Scientist: The target is a BPSL0067 family protein from Pseudomonadota: MRHILANATTYSRKRFPNAKGHTECVEFIRQTLNAPNTAVWREGMKIVKVAPGQTDPVPPGTAIATFVGGRYPQHGSTGKHAAIYLGQDASGIQVMDQWNSQNQVRRRTIYWHPHSGGLSNDANAFSVIEW

The starting nanobody, numbered sequentially like the target, is: QVQLQESGGGLVQAGGSLRLSCAASEHDEDIFSYGWFRQAPGKEREFVAAIGAFSGSTYYADSVKGRFTISRDNAKRTQYLQMSSLKPEDTAVYYCAALLVSLRYGKPAAYAYWGQGTQVTVSS

Colleague: All structures and shifts in binding here come from computation, not measurement.

Scientist: What does D30->E/S55->A/Y59->F do to the binder?

Colleague: It is expected to reduce affinity sharply. Originally these residues hydrogen-bond to the target's T9, D89 and A90 backbone, respectively. Losing two hydroxyls could explain it, but the variant has no reliable pose to inspect.

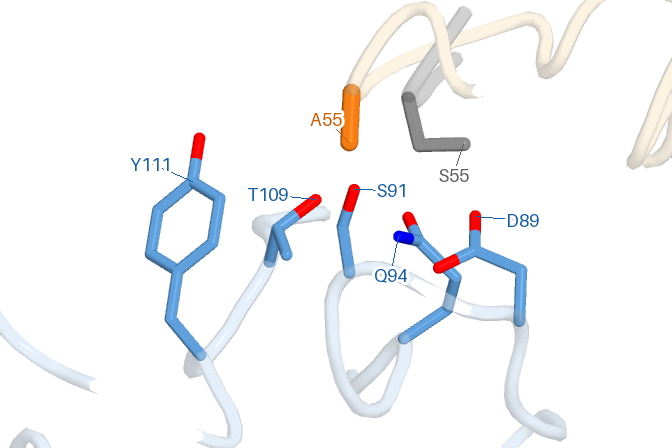
S55->A near target D89 and S91, with the old side chain gray, the new orange and target residues blue. These views use one predicted model apiece and draw its polar contacts as dashes; the text counts only contacts that most of the models share.

Scientist: And F32->S/S102->N/K107->N?

Colleague: Again, affinity is expected to fall steeply. Binder F32 and S102 both lie against target G87 and Q88, while K107 only grazes G53. The new contacts are uncertain, and the replacements' effects are inseparable.

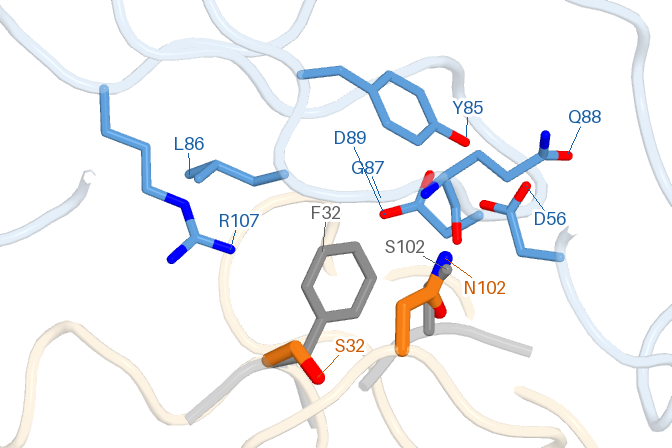
S102->N/F32->S overlaid on the earlier pose, near target G87 and Q88.

Scientist: What about E29->R, in CDR1?

Colleague: Expected affinity is essentially unchanged. Arginine keeps the backbone hydrogen bond to target R107, rests against T9 and bonds to its backbone, without evident benefit. We keep the starting design.

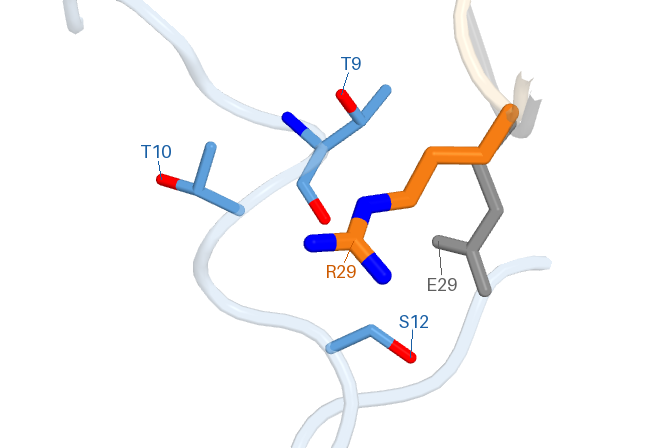
E29->R beside target T9, T10 and S12.

Scientist: Suppose F32->S comes alone?

Colleague: That suffices for a large expected loss of affinity. The ring covers target G87, Q88 and Q94, and serine is probably too small to substitute. No dependable pose emerges.

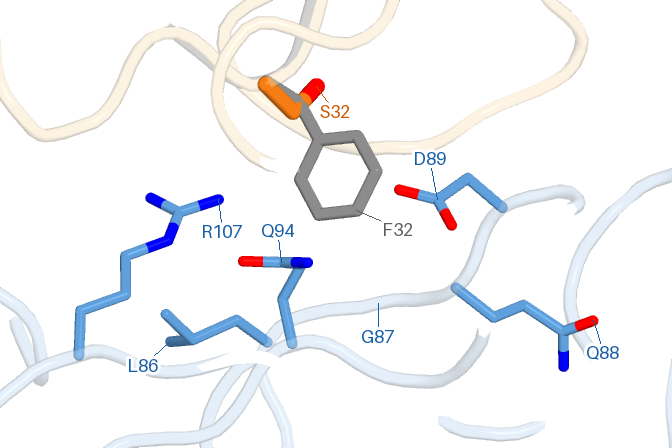
F32->S overlaid on the earlier pose, near target G87, Q88 and Q94.

Scientist: How does L103->V/G106->E/K107->R fare, in CDR3?

Colleague: It is expected to reduce affinity greatly. Binder L103 nestles against target V50, D56 and Q88, while the other two contribute little contact. Valine may fall short, or losing glycine may strain the loop, but the pose is unresolved.

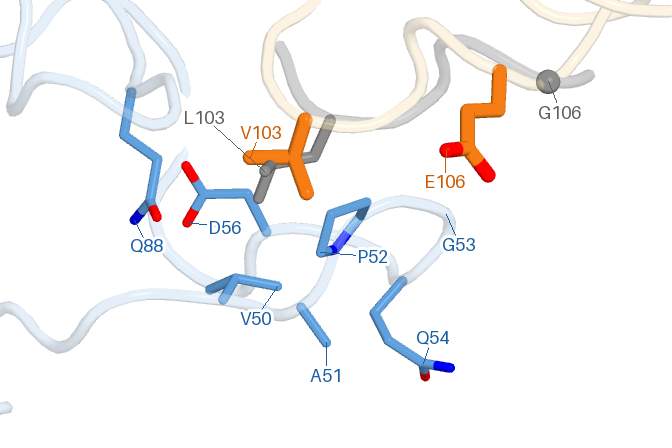
L103->V/G106->E near target V50, D56 and Q88.

Scientist: And D30->S/F32->L/R104->Y?

Colleague: Much lower affinity is expected. This removes the ring at binder position 32 and alters the residues hydrogen-bonding to target T9 and T55. With no trustworthy pose, the cause stays open.

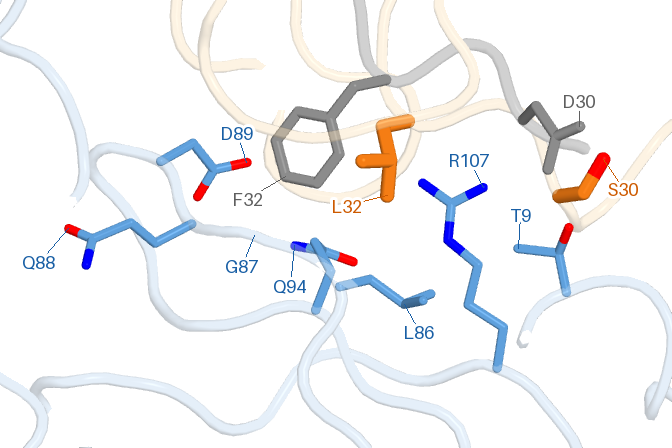
F32->L/D30->S near target T9, G87 and Q94.

Scientist: What happens with I31->F/S55->G/S102->G?

Colleague: Expected affinity drops heavily, and the binder cannot be placed reliably. Its I31 only brushes target R107, but the serines hydrogen-bond to D89 and the Q88 backbone. Glycines lack hydroxyls and may loosen both loops.

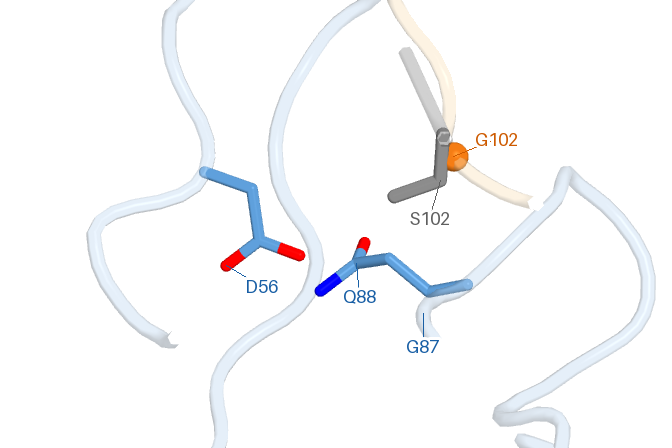
S102->G beside target D56, G87 and Q88.

Scientist: What about F32->Y?

Colleague: It is expected to reduce affinity severely. The ring survives, so perhaps the added hydroxyl fits badly around target G87, Q88 and Q94. The pose is too uncertain to tell.

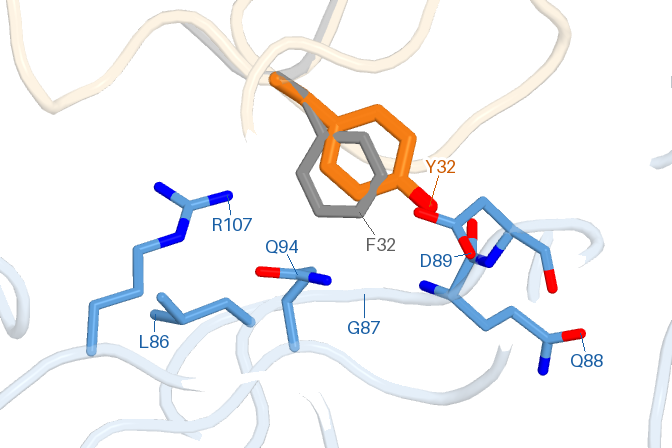
F32->Y overlaid on the earlier pose, near target G87, Q88 and Q94.

Scientist: And F54->Q/S57->K/Y105->V?

Colleague: A major loss of affinity is expected, with no credible pose. The binder gives up rings that lean on target R107 and P52, plus the serine bonded to S91. Any of these could matter.

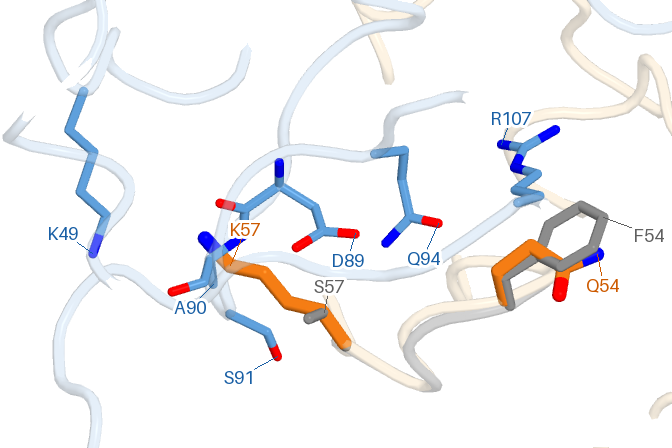
S57->K/F54->Q overlaid on the earlier pose, near target S91 and R107.

Scientist: What does F54->W do, in CDR2?

Colleague: It is expected to enhance affinity. Tryptophan retains target R107 and also reaches Q94. Its broader face apparently outweighs the loss of binder F32's contact with Q88 and S102's hydrogen bond there. This becomes the working design.

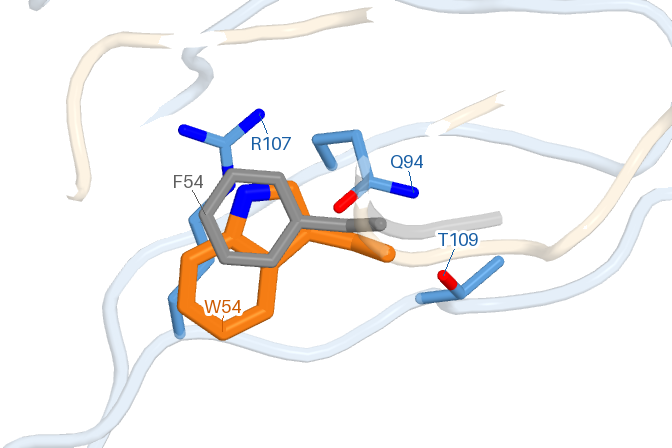
F54->W beside target Q94, R107 and T109.

Scientist: From there, F32->W/W54->F/S57->V?

Colleague: Affinity is expected to rise again, so this is the new working design. W32 adds target Q88 to the L86, G87 and Q94 that phenylalanine covered. F54 keeps Q94 and R107 and gains R108, while V57 trades the S91 hydrogen bond for contact with D89. Binder S102 regains its bond to Q88, though E29 loses one to target S12 and Y59 eases off A90. Wider coverage plausibly helps, but the credit belongs to the combination.

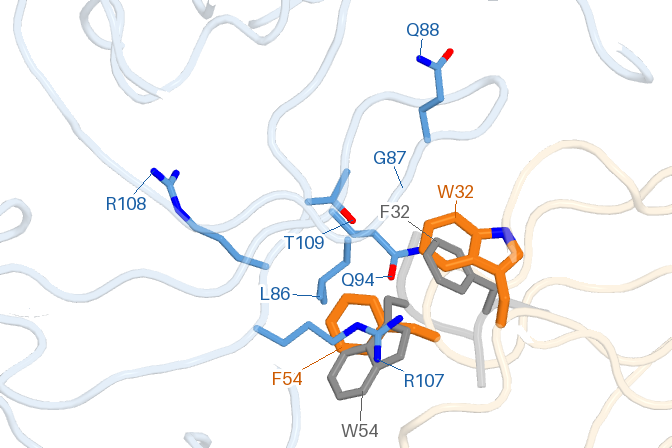
F32->W/W54->F near target L86, G87, Q88, Q94, R107 and R108.

Scientist: How about L103->Y?

Colleague: That is expected to reduce affinity. Tyrosine lies along target Q54, T55 and D56, abandoning V50, Q88 and the backbone bond to G53. Binder R104 and Y105 pick up G53, but S102 loses its Q88 bond. The ring seems a poor fit for leucine's niche.

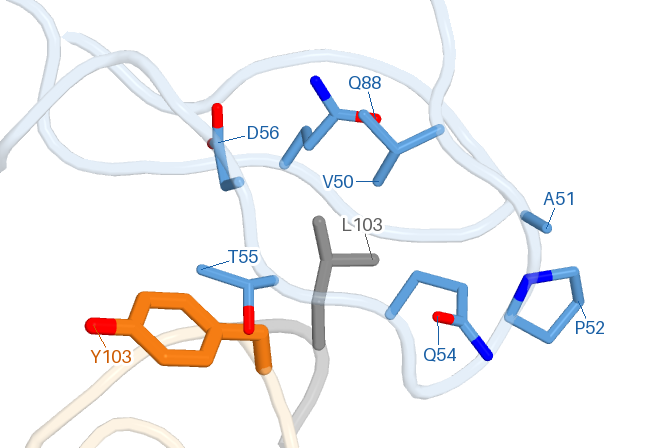
L103->Y among target V50, Q54, T55, D56 and Q88.

Scientist: And Y59->A?

Colleague: Lower affinity is expected. Tyrosine only skims target D89 and A90 here, yet with alanine that contact goes and the binder shifts. CDR1 gains contacts, but F54 leaves target Q94, L103 leaves V50, and S102 loses its Q88 bond. Tyrosine may help orient the binder.

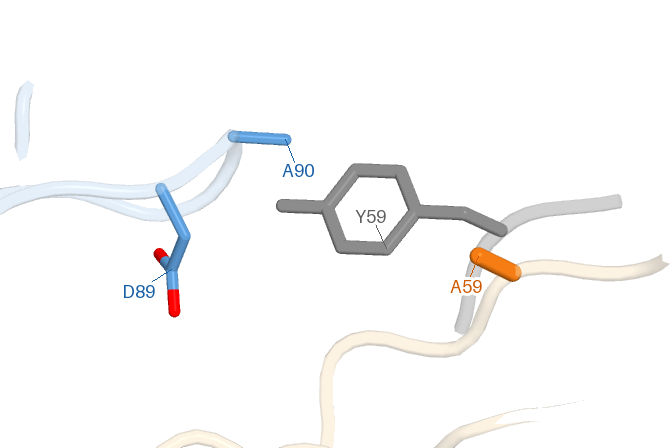
Y59->A near target D89 and A90.

Scientist: What of Y59->K/L103->F/Y105->G?

Colleague: It is expected to reduce affinity drastically. The binder moves, and F103 leaves leucine's niche to graze target N7 and P60. K59 makes no lasting contact, and G105 forfeits tyrosine's hold on P52. New contacts through CDR1 and V57 evidently cannot compensate.

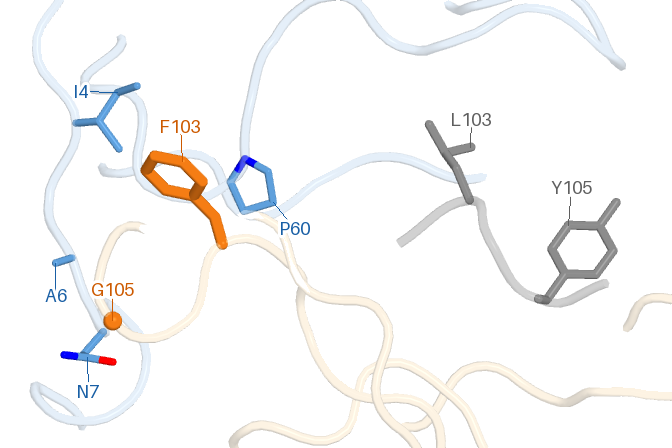
L103->F/Y105->G with the old binder overlaid on the new pose, near target N7 and P60.

Scientist: And E29->R/V101->A/R104->L?

Colleague: This variant is expected to enhance affinity and becomes the working design. R29 adds contact with target T9 and keeps the backbone bond to R107. L104 swaps arginine's T55 hydrogen bond for packing against G53 and Q54, and binder K107 settles onto G53. Neither residue at binder position 101 steadily touches the target. Since E29->R alone was neutral earlier, CDR3 may be responsible, though that remains an inference.

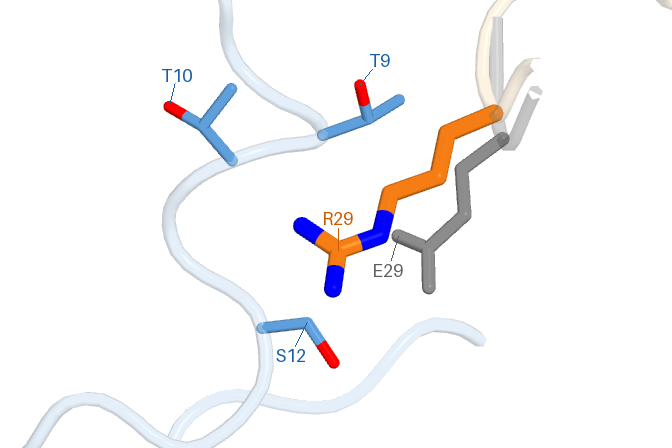
E29->R near target T9, T10 and S12.

Scientist: What about W32->T/S102->T/L103->H?

Colleague: Expected affinity plunges, and no convincing pose remains. All three original residues touch target Q88, so shrinking the ring, branching the serine and making position 103 polar may undo one shared patch.

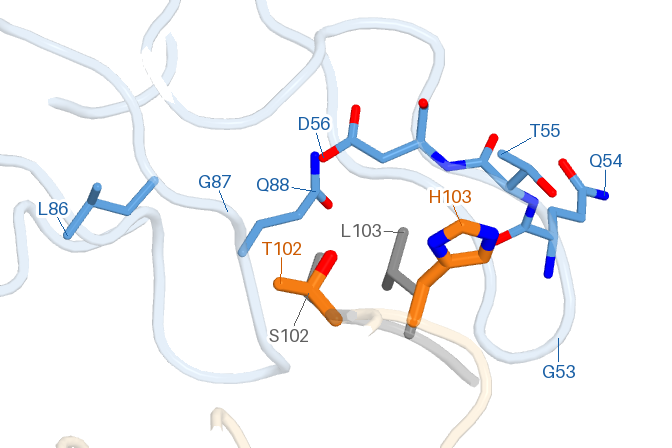
L103->H/S102->T overlaid on the earlier pose, near target D56, G87 and Q88.

Scientist: And F54->L/S102->L/L103->E?

Colleague: It is expected to reduce affinity markedly. The binder loses its ring against target R107 and its serine bonded to Q88. Glutamate might also be repelled by target D56, though the pose is too doubtful to confirm that.

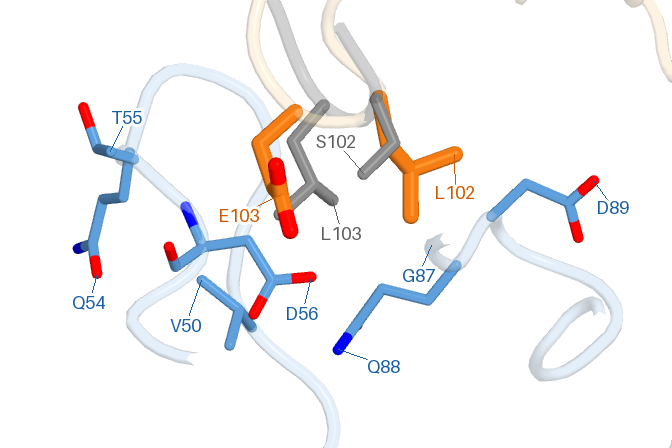
L103->E/S102->L overlaid on the earlier pose, near target V50, D56 and Q88.

Scientist: Which design comes out best overall?

Colleague: The one carrying E29->R/F32->W/S57->V/V101->A/R104->L, with a confidently modelled interface and far higher expected affinity than the start: QVQLQESGGGLVQAGGSLRLSCAASEHDRDIWSYGWFRQAPGKEREFVAAIGAFSGVTYYADSVKGRFTISRDNAKRTQYLQMSSLKPEDTAVYYCAALLASLLYGKPAAYAYWGQGTQVTVSS

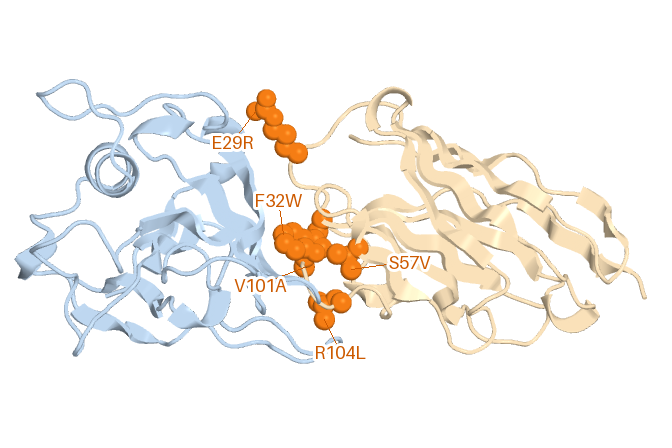
The final complex, with the target pale blue, the binder pale orange and side chains differing from the start as orange spheres.

Scientist: So what does this target want from a binder?

Colleague: The predictions favor aromatic faces against its strands: tryptophan at binder position 32 over target L86 to Q88 and Q94, and phenylalanine or tryptophan at 54 against Q94 and R107. They also favor leucine at 103 among target V50, D56 and Q88, and tyrosine at 59 beside A90.

With less certainty, since they changed only in groups, they favor binder S102, S55 and D30 for hydrogen bonds to target Q88, D89 and T9. The same goes for nonpolar V57 against target D89, and L104 and Y105 along the P52 to Q54 loop. Binder position 29 accepts either charge, probably because its backbone makes the bond to target R107.

The predictions argue against serine or tyrosine at binder position 32, tyrosine at 103 and alanine at 59, each of which lowers expected affinity by itself.